Antibody binding to a cytidine and deoxycytidylate deaminase domain protein

The target is a protein containing a cytidine and deoxycytidylate deaminase domain, and the binder is an antibody Fv.

Target sequence: MCQQHISAFVYDKRGRLLSSGQNSYIKTHPLQARIAAEVGEPHKVFLHAEVAALVKCDWDKAHRILVTRYNKQGKPLLAKPCKVCHQIIGMTNIKIVEHT

Starting design: VH: EVQLQESGPSLVKPSQTLSLTCSVTGDSVTTFHASWIRKFPGNKLEYMGYILLDGRTNYHPSLKSRISITRDTSKNQYYLQLNSVTTEDTATYYCASLLLNVWGAGTTVTVSS VL: DIVLTQSPATLSVTPGDSVSLSCRASQSVDYLLHWYQQKSHESPRLLIKYADELESGIPSRFSGSGSGTDFTLSINSVETEDFGMYFCQQGIQGLWTFGGGTKLEIK

The predicted pose of the binder on its target:
């Protein structure tokens, strides 16, 4: 089983780190579950790194999010936010979405 | 099936506070999230803000100094307050689901002396 | 501030015609572009989400296409109940904005 290591980092306009998060294959979150159902992907209930970071920060200050993904060997992989996370990021004031 | 219904005054005087209620049936405000949208004369739509199932809010920057969106879990209702209204706040006000796939019928508010 | 420009402002057609409505964004909205219909004295109704996904219960004569800055709503064989206003809305950057609308009217 190849588990992905996804992390997300949220920064304010001044570049200060507001929060960070990691994905989980065990934990869920009500915001993610509700949005996943509403976007037509109700099976995507497990916590994504972006949601983990965003629920821990002040959305008024959130300006930039960086999403990183590495395989078990530590090599970077594409980490574009999925539809659920894209939708949730779009609910914030984030202007800059960066990913590996 | 979720249903939303707006209620409140149809006439508000300038400088007063506009207060509207959105009553929810078919879901709970603790597991639902809601938006407030208004339509001005001339068919321009404006997304005013929202409240999430955990109580987190976000507001349109031009309204941020005078808008408040809240909820009452015991009454299963959302509320919109807009302070210091002017005639430019005359509009039809809607509550809707966050992703705008469910809308209330709307309530028309006129701001006039 | 993302501006959505819809064209034409008014489109006059005969039932049975096929039409396309344009929405152009001032900067990329990726695929987070949604389409709504509003008839007189009714609330808006979601038609298309995420550029090209048909909302449940919407007739298949409606379709959406595009990505980035240039989007199209198509109606294949317009029916009499389709006349009204059509709005696009971007969902990529909060708080979200709407286009100015296109009025679809009977010729």

Every structure and every effect on binding described here comes from computation rather than experiment. Binder residues carry H: for the heavy chain or L: for the light chain, target residues have no prefix, and numbering runs sequentially along each chain. The parent is the best design so far.

In the starting design, the heavy chain covers the helical stretch bearing P30, L31, R34 and E38, and its CDR-H2 loop lies against W59 and M91. The light chain follows the helix bearing K83, H86, Q87 and G90, and its CDR-L3 loop reaches T92 and K95 just beyond. Salt bridges join H:D27 to R34, H:K64 to D60 and L:E53 to K83.

Round 1. The mutations are H:L99T/L:Y31H. In CDR-H3, H:L99 rests against E38 and Q87, while L:Y31 in CDR-L1 contacts K83 and H86 and hydrogen bonds to the latter. Does the variant bind more tightly than the parent? Prediction: no, binding is far weaker, and the parent is kept. The variant cannot be placed reliably on the target, so its contacts are unknown. Both new side chains are smaller and offer less nonpolar surface, which may matter, but their effects cannot be separated.

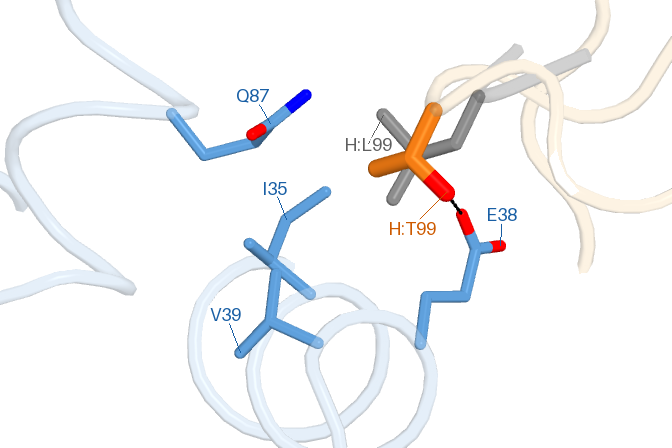
H:L99T near I35, E38, V39 and Q87, with the old side chain in gray, the new one in orange and target residues in blue. Here and below, any dashes link polar atoms that lie close in one sampled model; the description keeps to bonds found in a majority of the models.

Round 2. In H:N58L/L:I92F, one mutation falls in CDR-H2 and the other in CDR-L3. H:N58 hydrogen bonds to N93 and the M91 backbone, and L:I92 only grazes G90. How does binding compare with the parent's? Prediction: the variant binds better and becomes the parent. H:L58 lies against D60 and T92, and L:F92 reaches H86. An aromatic ring is a plausible partner for histidine, although this round alone cannot credit either mutation.

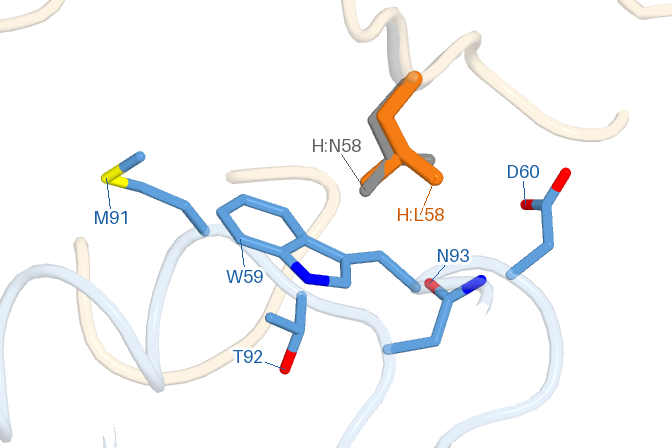
H:N58L with W59, D60, M91, T92 and N93.

Round 3. L:L95P replaces a CDR-L3 leucine that just brushes N93. Would you expect it to destabilise the complex? Prediction: no, the complex is likely stabilised, and the mutation is carried forward. The proline makes no lasting target contact, and L:Q93 loses a hydrogen bond to K95, so contacts do not explain the gain. Proline restricts the backbone and may help the loop hold a suitable shape.

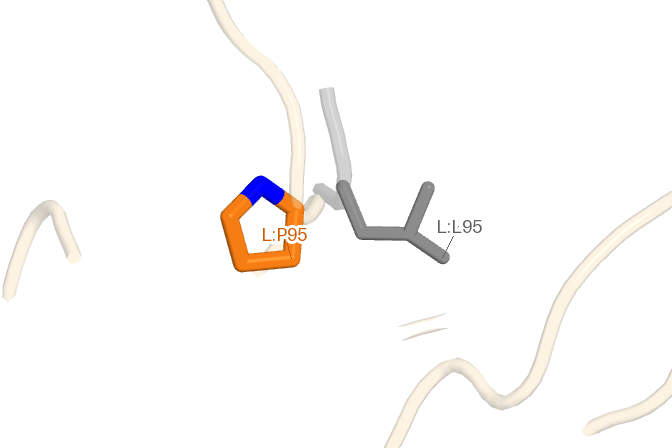
L:L95P, with no target residue near enough to be drawn.

Round 4. H:D27L/L:Y31F alters the CDR-H1 aspartate paired with R34 and the tyrosine that touches K83 and hydrogen bonds to H86. Is binding tighter than the parent's? Prediction: no, it is weaker, and both mutations are dropped. H:L27 hardly reaches R34. L:F31 still contacts K83 and H86 but has no hydroxyl for the hydrogen bond, and L:D30 loses contact with H86. Either missing polar interaction could account for the decline.

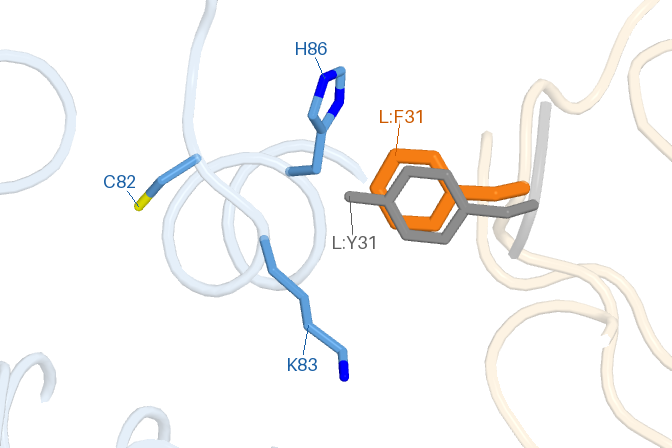
L:Y31F with C82, K83 and H86.

Round 5. H:L53V shortens a CDR-H2 side chain that sits against P30 and R34. How does the variant compare with the parent? Prediction: it binds worse and is set aside. Valine keeps no consistent contact with the target, and a new salt bridge from L:D30 to K80 does not compensate. Leucine's extra carbon probably supplies the reach needed to cover the proline ring and the nonpolar part of the arginine.

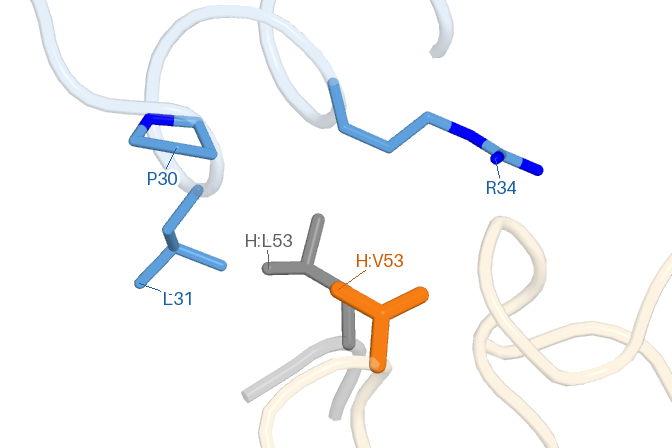
H:L53V with P30, L31 and R34.

Round 6. The mutations are H:R56E/L:G94N. In CDR-H2, H:R56 hydrogen bonds to the backbones of V55 and C57 and leans on W59. In CDR-L3, L:G94 uses its backbone to hydrogen bond with K95 and the T92 backbone. Is the complex destabilised? Prediction: yes, it likely is, so the parent stays. H:E56 makes no stable contact, and glutamate cannot donate hydrogen bonds to backbone carbonyls as arginine does. L:N94 keeps the K95 bond and gains one to N93 but loses the T92 bond. Either mutation could be responsible.

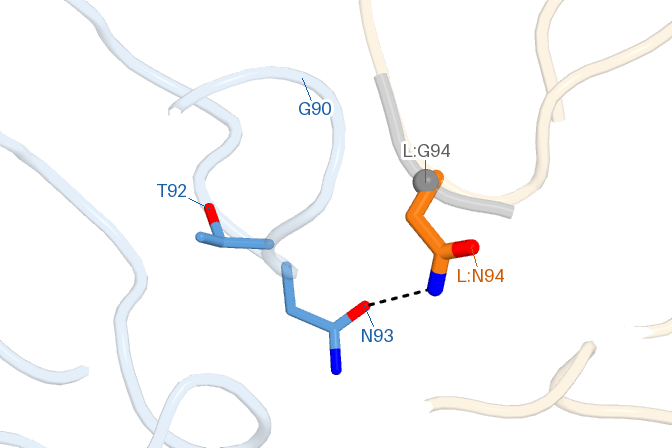
L:G94N with G90, T92 and N93.

Round 7. L:G94E changes only that glycine, with its backbone bonds to T92 and K95. Does the variant bind more tightly than the parent? Prediction: no, binding is weaker, and glycine is retained. The K95 bond survives, but the T92 bond disappears, as it does with asparagine. Glycine may allow a close approach or a backbone shape that both larger residues disfavor.

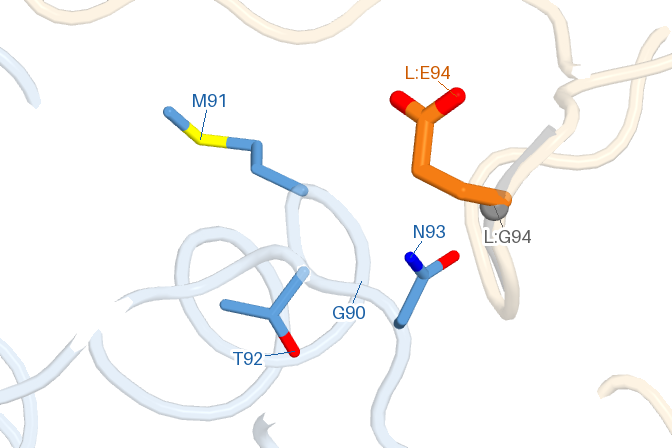
L:G94E with G90, M91, T92 and N93.

Round 8. H:L58N restores the original asparagine in place of a leucine that now contacts W59 and D60. How does binding compare? Prediction: it is comparable, and the parent keeps its leucine. The asparagine only skims D60, M91 and N93. Since trading these side chains matters so little, L:I92F is the likelier source of the predicted gain in round 2.

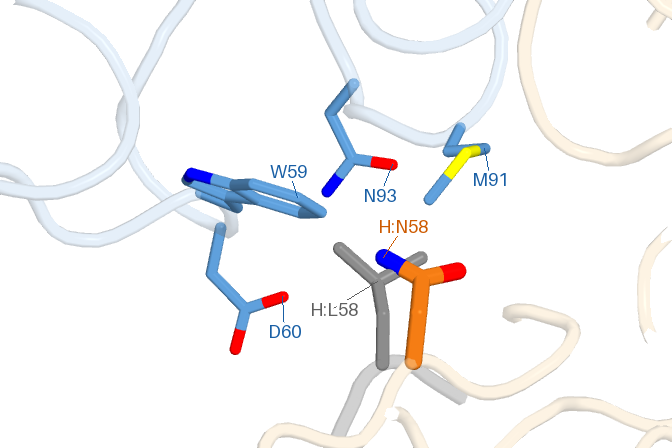
H:L58N with W59, D60, M91 and N93.

Round 9. H:L99E/L:E53D changes the leucine against E38 and Q87 and the CDR-L2 glutamate paired with K83. Would you expect a less stable complex? Prediction: yes, it is likely much less stable, and neither mutation is kept. H:E99 contacts R34 and E38, placing two negative charges close together, while the shorter L:D53 scarcely reaches K83. The H:D27 salt bridge to R34 also goes, as do the contacts of H:L52 and H:L98 with M91. Charge repulsion and lost reach may both contribute.

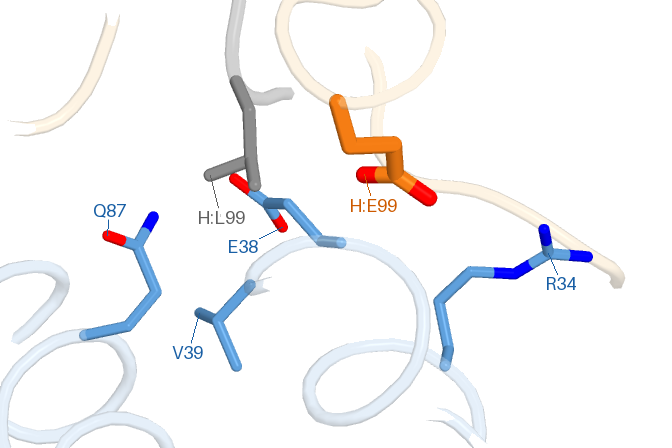
H:L99E with R34, E38, V39 and Q87.

Round 10. H:F32L replaces a CDR-H1 phenylalanine that has only marginal contact with R34. Does it tighten binding? Prediction: no, binding is essentially unchanged, and the parent stands. Leucine touches R34 just as lightly, suggesting that the aromatic ring contributes little here.

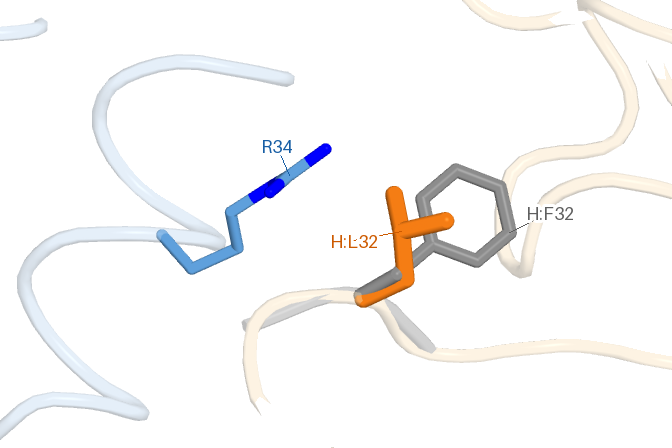
H:F32L with R34.

Round 11. H:F32H puts a polar ring at the same position on the fringe of R34. How does this variant compare with the parent? Prediction: it binds comparably and is not adopted. Histidine both lies against R34 and hydrogen bonds to it, yet the added contact brings no clear predicted benefit. The bond may merely replace one that these groups would make with water.

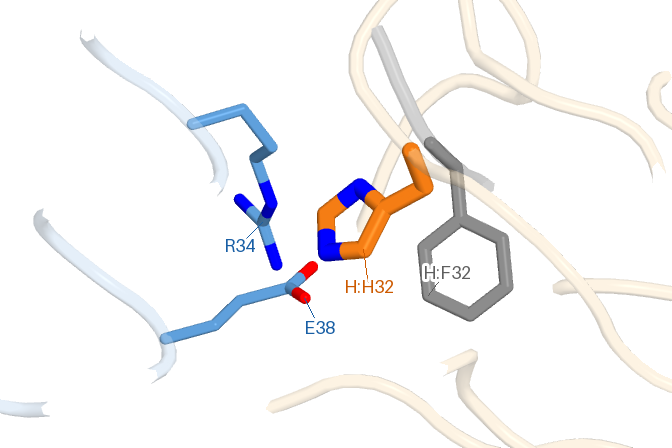
H:F32H with R34 and E38.

Round 12. L:L32F enlarges a CDR-L1 residue that rests on H86. Would you expect it to destabilise the complex? Prediction: no, the complex is likely stabilised, and this variant becomes the parent. Phenylalanine spans both H86 and Q87, while L:D30 and L:Y31 lose their H86 contacts, including the tyrosine's hydrogen bond. Broad, flat coverage of this helix seems to outweigh those losses.

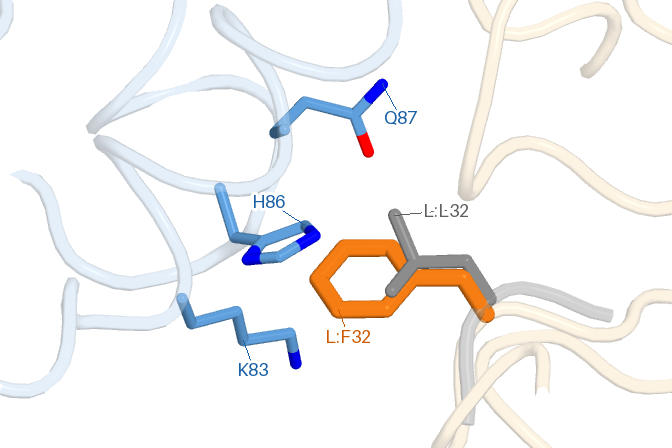
L:L32F with K83, H86 and Q87.

Round 13. L:F32N exchanges the ring lying across H86 and Q87 for a small amide. Is binding tighter than the parent's? Prediction: no, it is weaker, so phenylalanine stays. Asparagine touches H86 and hydrogen bonds to Q87. L:Y31 regains contact with H86, and L:G94 switches its backbone partner from G90 to T92. Together with the leucine result, this suggests that a large ring serves the site better than a smaller side chain, even one that hydrogen bonds.

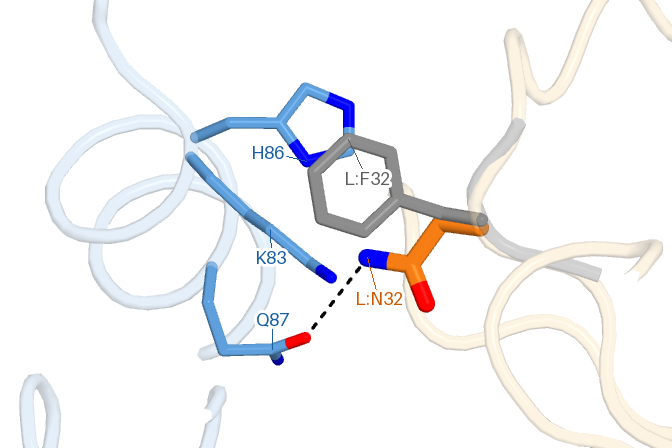
L:F32N with K83, H86 and Q87.

Round 14. L:Q93G removes a CDR-L3 side chain that lies along K95 and hydrogen bonds to its backbone. How does binding compare with the parent's? Prediction: it is far worse, and the mutation is discarded. Glycine makes only faint contact with G90, and neighboring L:G94 loses its backbone bond to G90. The glutamine probably anchors the loop, and a second consecutive glycine may also leave it too flexible.

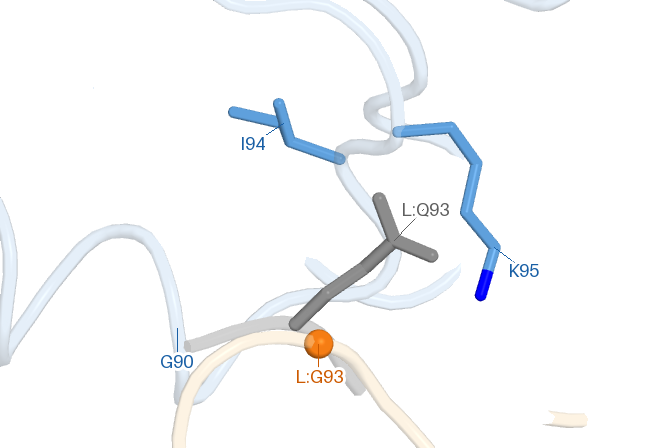
L:Q93G with G90, I94 and K95.

Round 15. H:L58G removes the CDR-H2 side chain now touching W59, D60 and T92. Is the complex destabilised? Prediction: no, it is likely stabilised, and the mutation is kept. Glycine has no persistent target contact, but the interface shifts elsewhere. H:H33 leaves R34 to hydrogen bond with E38, H:L100 meets E38, and the L:F92 backbone hydrogen bonds to H86, while H:L98 loses M91. Lacking the side chain of either leucine or asparagine may let the binder settle into a better fit.

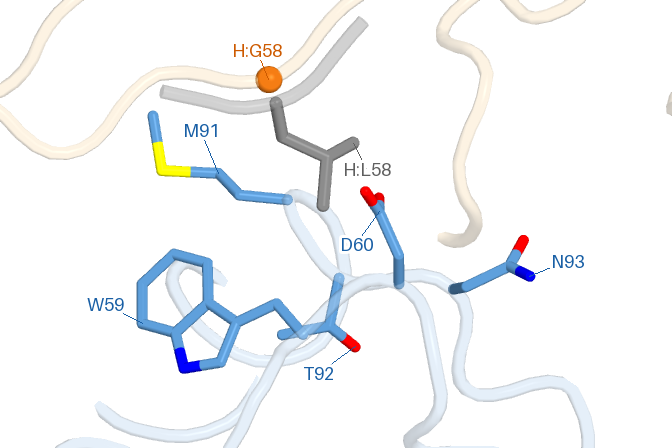
H:L58G with W59, D60, M91, T92 and N93.

The best design overall is the round 15 variant, which differs from the start by H:N58G/L:L32F/L:I92F/L:L95P. It is predicted to bind far better than the starting design, and its interface is modelled with confidence.

Final design: VH: EVQLQESGPSLVKPSQTLSLTCSVTGDSVTTFHASWIRKFPGNKLEYMGYILLDGRTGYHPSLKSRISITRDTSKNQYYLQLNSVTTEDTATYYCASLLLNVWGAGTTVTVSS VL: DIVLTQSPATLSVTPGDSVSLSCRASQSVDYFLHWYQQKSHESPRLLIKYADELESGIPSRFSGSGSGTDFTLSINSVETEDFGMYFCQQGFQGPWTFGGGTKLEIK

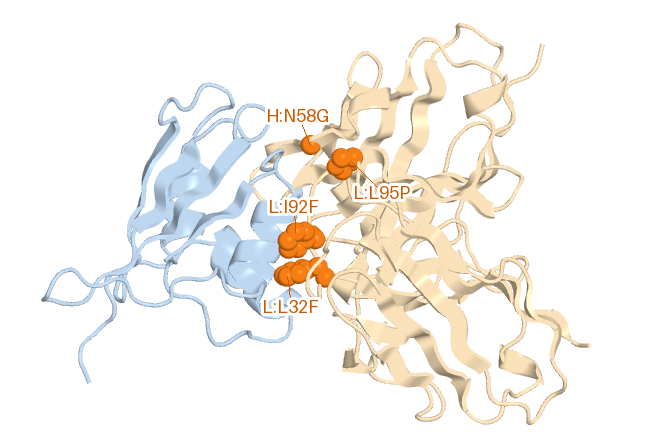
The whole final complex, with the target in pale blue, the binder in pale orange and side chains that differ from the start as orange spheres.

What does this target want from a binder? The predictions favor aromatic coverage of H86 and Q87, through phenylalanine at L:32 and probably at L:92. They favor a CDR-L3 with glutamine at L:93 to hold K95, glycine at L:94 for backbone hydrogen bonds, and proline at L:95. In CDR-H2, they favor leucine at H:53 to reach P30 and R34, and glycine at H:58. H:32 tolerates all three side chains tried.

The predictions also lean toward keeping H:D27 and L:E53 as acidic partners for R34 and K83, H:R56 as a donor to the V55 and C57 backbones, and H:L99 and L:Y31 for packing, although these were changed only in pairs. H:Y50, H:L52 and L:W96 surround M91, and L:Y50 meets V39, K83 and Q87, but none was varied. The changes to avoid, on this computed evidence, are shortening H:53, L:32 or L:93, adding a side chain at L:94, and probably placing a negative charge beside E38.